# Mutating a minibinder against a phage DUF6378 protein

The target is a DUF6378 domain-containing protein from an uncultured Caudovirales phage.

Target sequence: MNEPGKKKSILEEAGELVAGPREDDYGPPIDDWKRTAAIWSAILGITITAEQACMCMVGVKISRQVNKPSRDNLVDAAGYLLCIEMIEEVVRNERLSKSV

Starting binder sequence: NEEEEYSRKNAKALLKAIEGDAGTPEEVIYSIDLIIENIEELIEVLKVAAKIVKDPKQKKKIEKVEKRAKEYRDILRKAR

The predicted pose of the binder on its target:
Amino acid sequence: MNEPGKKKSILEEAGELVAGPREDDYGPPIDDWKRTAAIWSAILGITITAEQACMCMVGVKISRQVNKPSRDNLVDAAGYLLCIEMIEEVVRNERLSKSV
Amino acid sequence: NEEEEYSRKNAKALLKAIEGDAGTPEEVIYSIDLIIENIEELIEVLKVAAKIVKDPKQKKKIEKVEKRAKEYRDILRKAR
């Protein structure tokens, strides 16, 4: 097959990272980011949610990309956005479960 | 000072919770290392925020919390 040498998209790389090595190391995103949010909340002196903590990391990767472009920033930012989607899905399902 | 006491008290409370929940010394060290990584990420978030914020009073508040995060991290590094 004569392909033009196209590499994986950042979305494909982010999906593989989040579903594989990241979950193996840290467990499900909701549990990982809840722990992170609890730790950060204690340091910050205000309460932040798992989604908010994860969104802060998207901000870091955007800042790094503006300062010095790198593919890793884009892959990481996409991975954090995917984690936010997964967290929101868990939260939505928990609310539906309680109302039943 | 007040900020150092706050950080030390909360870091010790966190260490006690980890030690009470972990089954082995290796699990304790692993848990501490994960938390250090999370705090290092928070330090980066705070550095980005400090660059963006224009208000000097808000910038000082961000820098104060960044110092607190670094003290947390340093306490945990010594404990592992």

All structures and outcomes here are computed by a structural model, so they are plausible predictions that no measurement has verified.

## Where helices 2 and 3 meet target Trp40 and Ile43

What does L42I, in the binder's second helix, do to the starting design?

Prediction: The mutant ranks worse than its parent, the best design so far, and is set aside. Binder Leu42 rests against target Trp40 and Ile43, whereas with isoleucine the model cannot place the binder reliably. Both side chains are equally large and hydrophobic, so branching next to the backbone may be the difficulty.

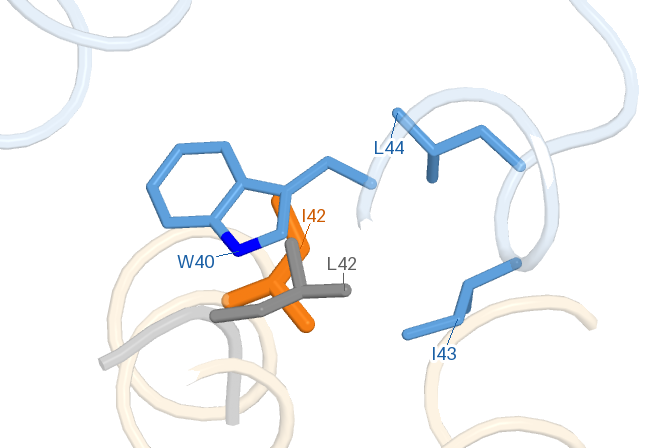
L42I is shown near target Trp40, Ile43 and Leu44, with the old side chain gray, the new one orange and target residues blue. These views use one predicted model apiece and draw its polar contacts as dashes; the text counts only contacts that most of the models share.

How does V65G, in helix 3, compare?

Prediction: Predicted binding is improved, and this mutant becomes the parent. Binder Val65 lies against target Ile43 and Leu44, while glycine only grazes Leu44. The contacts do not explain the gain, though valine's branched shape may fit awkwardly here.

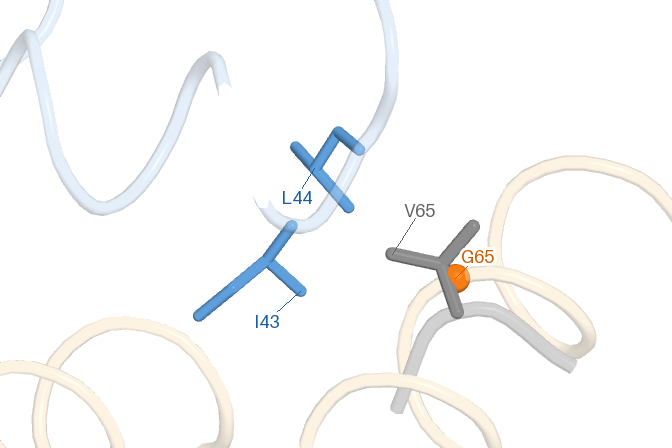
V65G is shown with target Ile43 and Leu44.

What happens when N38D puts a charge on helix 2?

Prediction: Predicted affinity rises, and the mutation is carried forward. Like asparagine, binder Asp38 hydrogen-bonds to target Thr36, touches Ile39 and makes a backbone hydrogen bond with Trp40. It also sits snugly against Thr36. A carboxylate may be the better partner for the threonine hydroxyl.

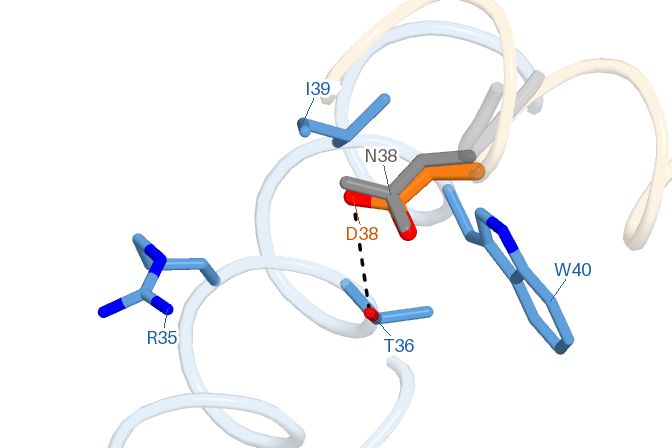
N38D is shown with target Arg35, Thr36, Ile39 and Trp40.

How does L42I fare in this new parent?

Prediction: It ranks far worse and is dropped. Binder Leu42 now reaches target Leu44 as well as Trp40 and Ile43, and isoleucine again leaves the binder's placement uncertain. The same direction in both backgrounds suggests a preference for leucine's shape.

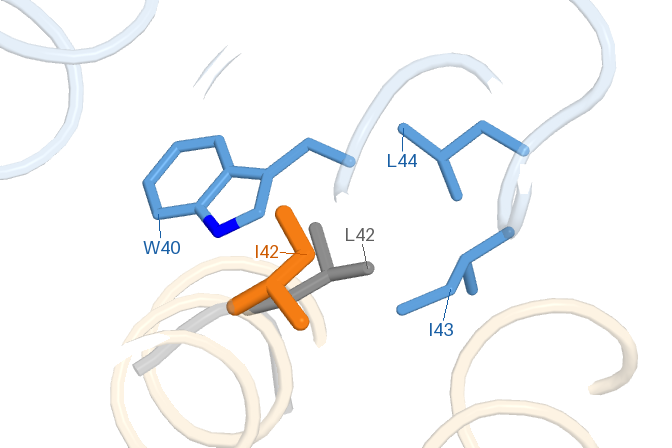
L42I is shown with target Trp40, Ile43 and Leu44.

What is the effect of A69L, in helix 3?

Prediction: The predicted effect is strongly negative, so alanine stays. Binder Ala69 just brushes target Ile43, and the leucine mutant yields no dependable complex. A light contact need not mean spare room: a larger side chain may crowd the target or the binder's own helices.

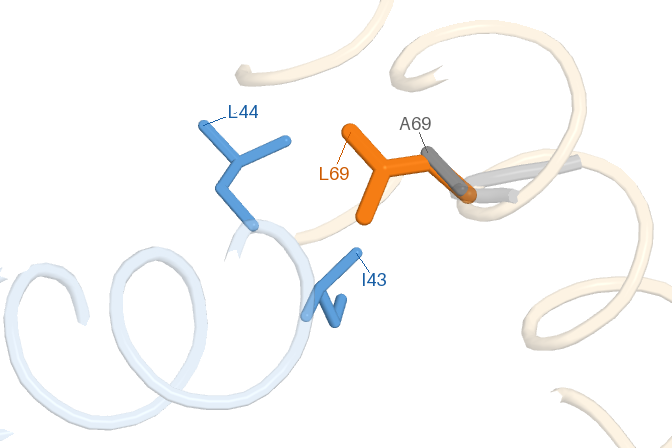
A69L, laid onto the parent's pose, is shown with target Ile43 and Leu44.

What does an aromatic side chain do in L42W?

Prediction: Predicted affinity falls sharply, and the parent stands. The fit of binder Leu42 among target Trp40, Ile43 and Leu44 gives way to an unresolved arrangement. Tryptophan suits hydrophobic surroundings, but its rigid double ring is probably too bulky here.

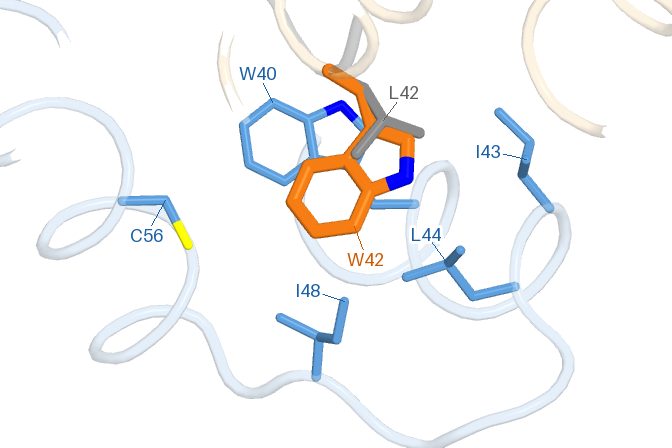
L42W is shown with target Trp40, Ile43, Leu44, Ile48 and Cys56.

How does A69V compare with the parent?

Prediction: This mutant ranks far worse and is discarded. Alanine's glancing contact with target Ile43 is again replaced by an uncertain complex. With valine and leucine behaving alike, binder position 69 seems to have room for little more than a methyl group.

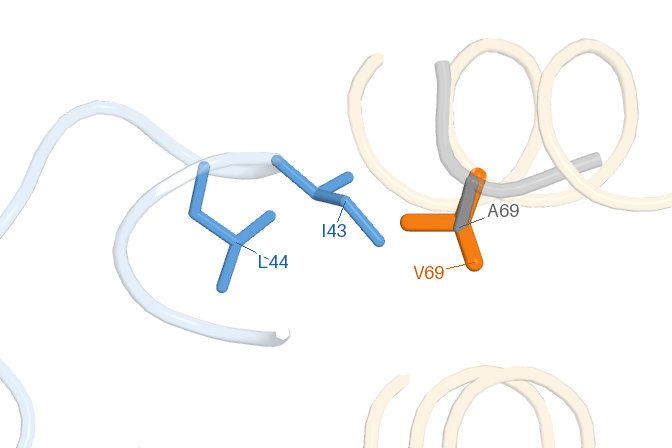
A69V is shown with target Ile43 and Leu44.

What follows from D38L + L42Y, a helical turn apart?

Prediction: Predicted binding is greatly reduced, and neither mutation is kept. The model finds no trustworthy docking. Leucine cannot reproduce binder Asp38's side-chain hydrogen bond to target Thr36, and tyrosine brings bulk and a hydroxyl to the hydrophobic site at Trp40, Ile43 and Leu44. Either could be responsible.

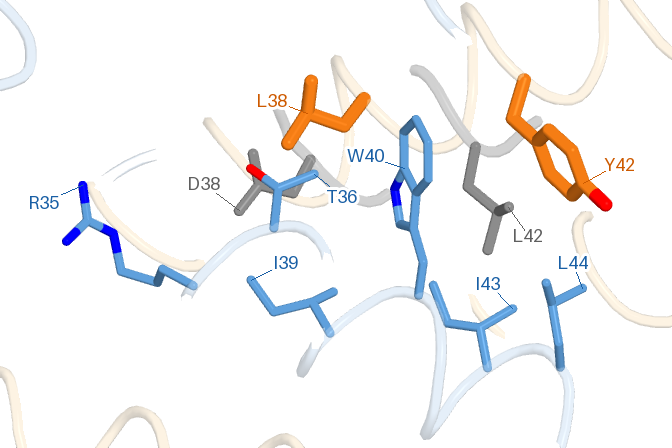
D38L + L42Y is shown with target Arg35, Thr36, Ile39, Trp40, Ile43 and Leu44.

## Around the target's loop and its Val60 helix

What does I35T + G65W do, with a mutation in each of helices 2 and 3?

Prediction: The predicted effect is positive, and the pair enters the parent. Binder Thr35 keeps isoleucine's contact with target Ile39. Where glycine hardly reached target Leu44, Trp65 lies across Leu44 and the loop residue Ile46, and hydrogen-bonds to the Leu44 backbone.

An indole offers both a broad hydrophobic face and a hydrogen-bond donor, making it the likelier source of the gain, although neither mutation is tested alone. It also suggests that size was not valine's problem at this position.

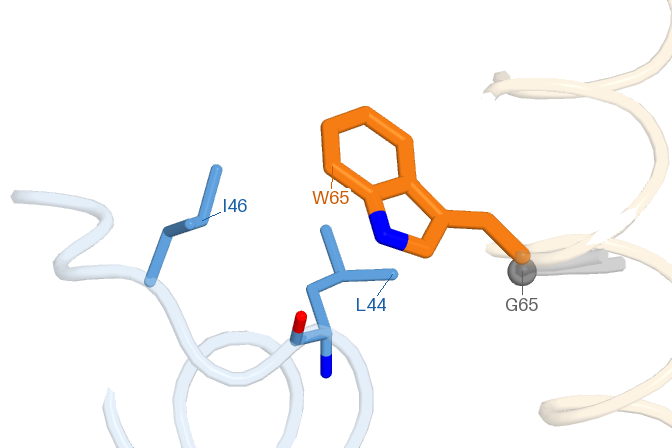
G65W is shown with target Leu44 and Ile46.

How does the design respond to V45F, in helix 2?

Prediction: Predicted affinity drops steeply, so valine remains. Binder Val45 nestles among target Trp40, Cys56 and Val60, while phenylalanine retains Cys56 and Val60 but loses Trp40. Binder Asp38 also parts from target Ile39, and binder Val48 from target Val60. The ring appears to lever the helix away from the surface.

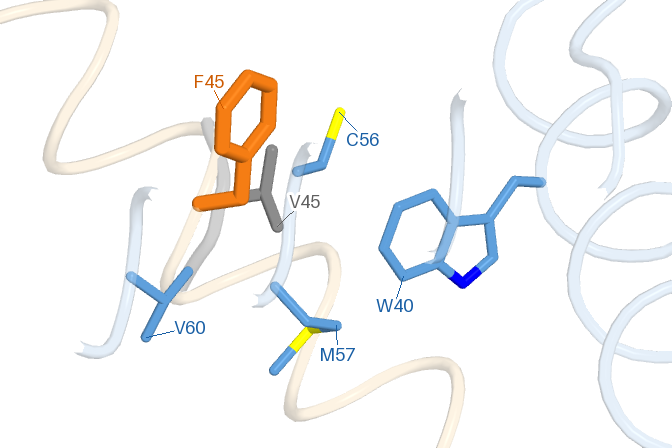
V45F is shown with target Trp40, Cys56, Met57 and Val60.

## Along the target helix from Arg35 to Leu44

What comes of removing a hydroxyl from helix 3 with Y72F?

Prediction: Predicted binding is essentially unchanged, and the parent keeps tyrosine. Either ring at binder position 72 leans on target Ile43, so the hydroxyl seems to contribute little.

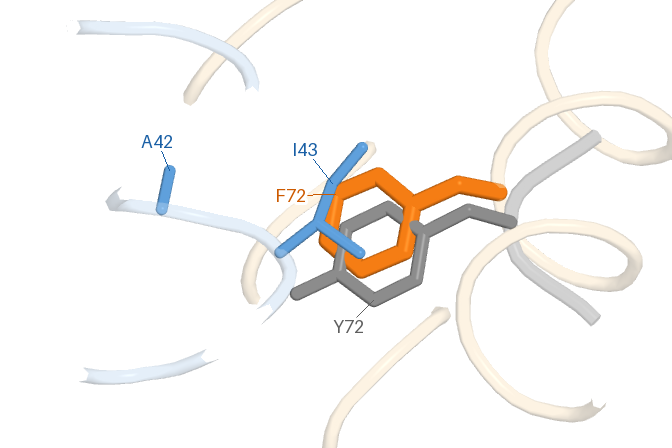
Y72F is shown with target Ala42 and Ile43.

How does L14F + R68Q, in helices 1 and 3, fare?

Prediction: The mutant ranks far worse and is not retained. Its position on the target becomes uncertain. In the parent, binder Arg68 lies along target Ile43 and hydrogen-bonds to the backbone of Ile43 and Leu44, where exposed carbonyls at the helix end suit a positive charge. Shorter, neutral glutamine may not manage this. Binder Leu14 has no steady contact with the target at this stage, but phenylalanine could disturb the binder's fold, so the cause remains open.

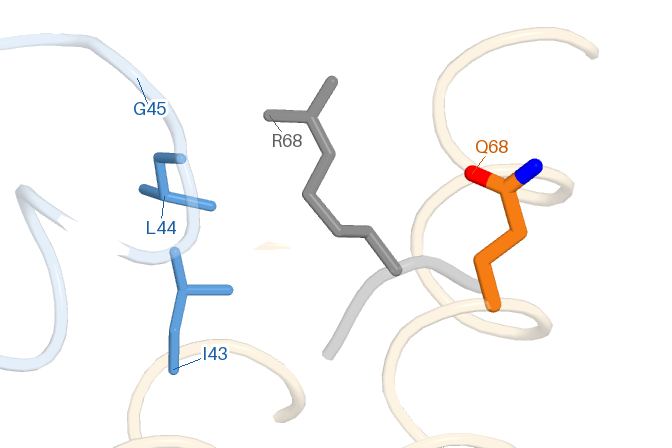
R68Q, laid onto the parent's pose, is shown with target Ile43, Leu44 and Gly45.

What is the combined effect of S31Q + E37G + E41D + Y72F, in helices 2 and 3?

Prediction: Predicted affinity rises, and all four mutations pass into the parent. Binder Gln31 forms hydrogen bonds with target Arg35, including one involving backbone, where serine had no lasting contact. Binder position 37 stays clear of the target, Asp41 keeps glutamate's contact with target Met57, and Phe72 stays on target Ile43. Elsewhere, binder Tyr6 gains a hydrogen bond to the backbone of target Ala42.

Glutamine's longer reach is a plausible contributor, and Y72F was neutral alone, but no single mutation can be credited.

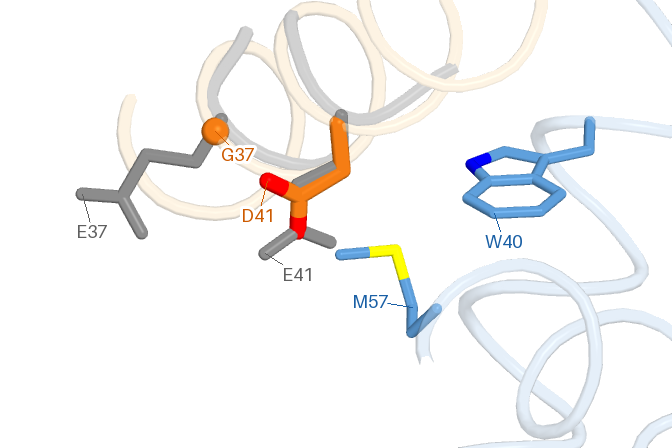
E41D + E37G is shown with target Trp40 and Met57.

What happens with T35F + D38W + D41L + F72E, again in helices 2 and 3?

Prediction: The effect on predicted binding is large and negative, leaving the parent in place. No reliable complex emerges. In this parent, binder Thr35 hydrogen-bonds to target Arg35, and binder Asp38 forms a salt bridge with that arginine besides bonding to Thr36. The aromatic replacements cannot supply the same pairing. Meanwhile, leucine replaces the aspartate beside target Met57, and glutamate brings a charge to hydrophobic target Ile43. These effects cannot be separated.

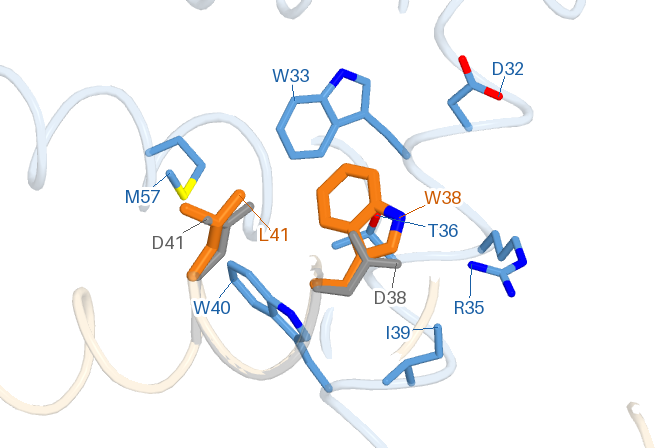
D38W + D41L, laid onto the parent's pose, is shown with target Asp32, Trp33, Arg35, Thr36, Ile39, Trp40 and Met57.

Where does Y6H + S7G + Y30F + D38A, in helices 1 and 2, rank?

Prediction: It ranks worse and is set aside. Binder His6 lacks tyrosine's hydrogen bond to target Ala42. Binder Ala38 still touches target Thr36 and Ile39 and keeps the backbone bond with Trp40, but loses the Arg35 salt bridge and the Thr36 hydrogen bond. Binder positions 7 and 30 have no steady target contact before or after. The lost polar interactions, at either site, probably account for the decline.

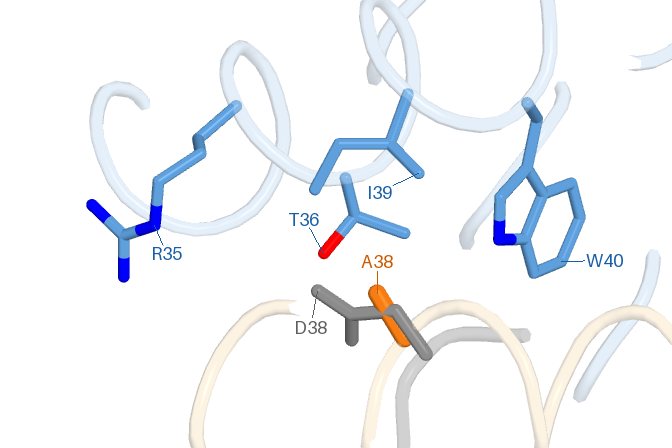
D38A is shown with target Arg35, Thr36, Ile39 and Trp40.

## Across the hydrophobic center and its rim

What does L42R + E44R + W65M + F72E do to the interface of helices 2 and 3?

Prediction: Predicted affinity falls a long way, and none of these mutations survives. The model cannot settle on a placement. Binder Arg42 and Glu72 would put charges against the hydrophobic patch around target Ile43. Binder Glu44 touches target Val60 and forms a salt bridge with Arg64, which an arginine would be expected to repel. Methionine also lacks the donor that binder Trp65 offers the target Leu44 backbone. Any of these could contribute.

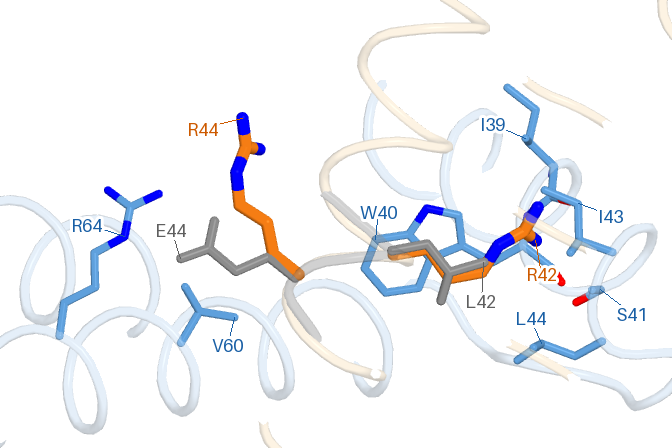
L42R + E44R, laid onto the parent's pose, is shown with target Ile39, Trp40, Ser41, Ile43, Leu44, Val60 and Arg64.

How does Q31S + T35Q + I39S + W65M, on the same helices, compare?

Prediction: Predicted binding is much reduced, so the parent is kept. Binder Ser31 and Gln35 lose their predecessors' hydrogen bonds to target Arg35, although Gln35 still touches target Ile39. Binder Ser39 only skims target Ile43, which isoleucine covered. Met65 stays on target Leu44 but gives up the backbone bond and the Ile46 contact. A new hydrogen bond from binder Asn10 to the target Ala42 backbone apparently cannot offset these scattered losses.

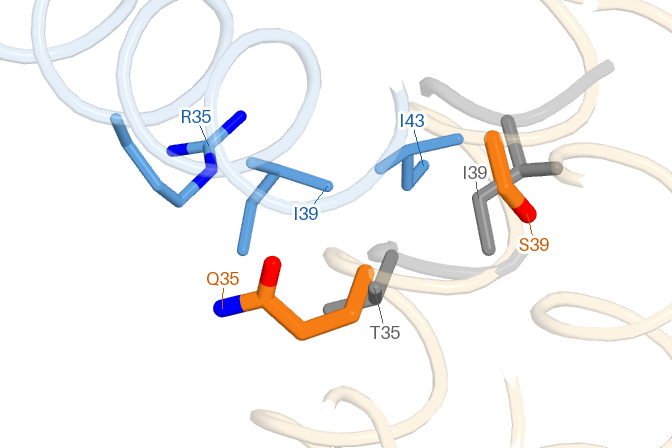
T35Q + I39S is shown with target Arg35, Ile39 and Ile43.

What does Y6H, in helix 1, do by itself?

Prediction: The predicted effect is negative, and tyrosine stays. Binder Tyr6 hydrogen-bonds to the backbone of target Ala42, while histidine makes no lasting contact, probably because it is too short. Since this mutation is costly alone, the earlier mutant containing it cannot establish how much D38A matters.

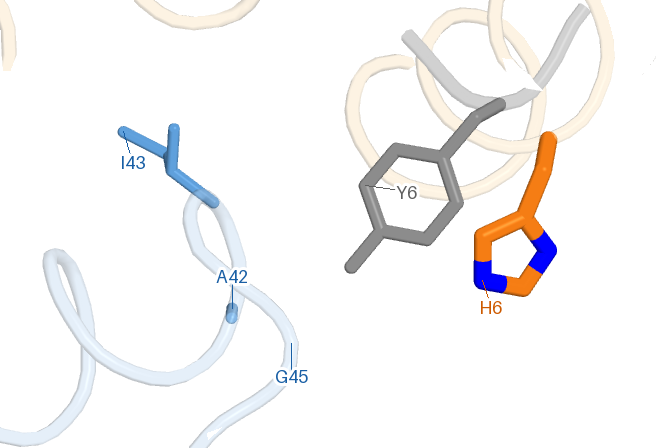
Y6H is shown with target Ala42, Ile43 and Gly45.

## What this target wants from a binder

The best design carries S31Q + I35T + E37G + N38D + E41D + V65W + Y72F. It ranks far better than the start, and its predicted interface is confident.

Final binder sequence: NEEEEYSRKNAKALLKAIEGDAGTPEEVIYQIDLTIGDIEDLIEVLKVAAKIVKDPKQKKKIEKWEKRAKEFRDILRKAR

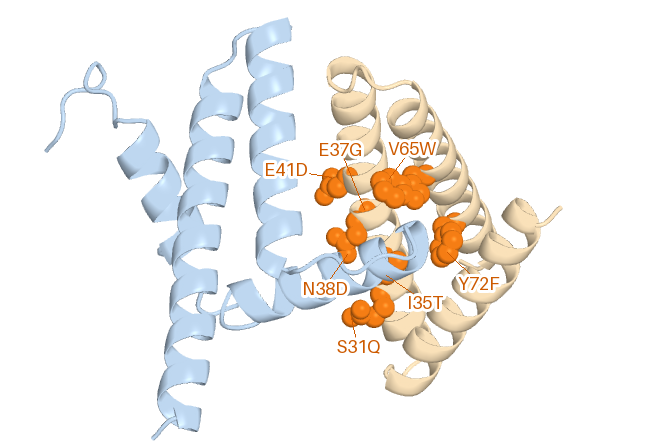
The whole final complex is shown with the target pale blue, the binder pale orange and side chains that differ from the start as orange spheres.

At the center, the predictions favor closely fitted hydrophobic side chains: binder Leu42 against target Trp40, Ile43 and Leu44, and binder Val45 against target Trp40, Cys56 and Val60. Binder Ile39 and an aromatic ring at 72, either tyrosine or phenylalanine, cover target Ile43, with a small alanine nearby at 69. Binder Leu14, Asp41 and Val48 extend the final interface to target Ile39, Met57, and Val60 with Ser63, respectively.

Around the rim, they favor matched polar partners. Binder Asp38 serves target Thr36 and Arg35, and binder Tyr6 reaches the target Ala42 backbone, both supported by single mutations. Less directly supported are binder Gln31 and Thr35 at target Arg35, binder Glu44 at target Arg64, and binder Arg68 and Trp65 at the backbone where the target's helix ends. Trp65 also covers target Leu44 and Ile46.

The predictions argue against isoleucine or tryptophan at binder position 42, phenylalanine at 45, larger side chains at 69, valine at 65 and histidine at 6. Combined mutants further suggest avoiding charges on the hydrophobic patch and preserving the polar partners of the target's arginines.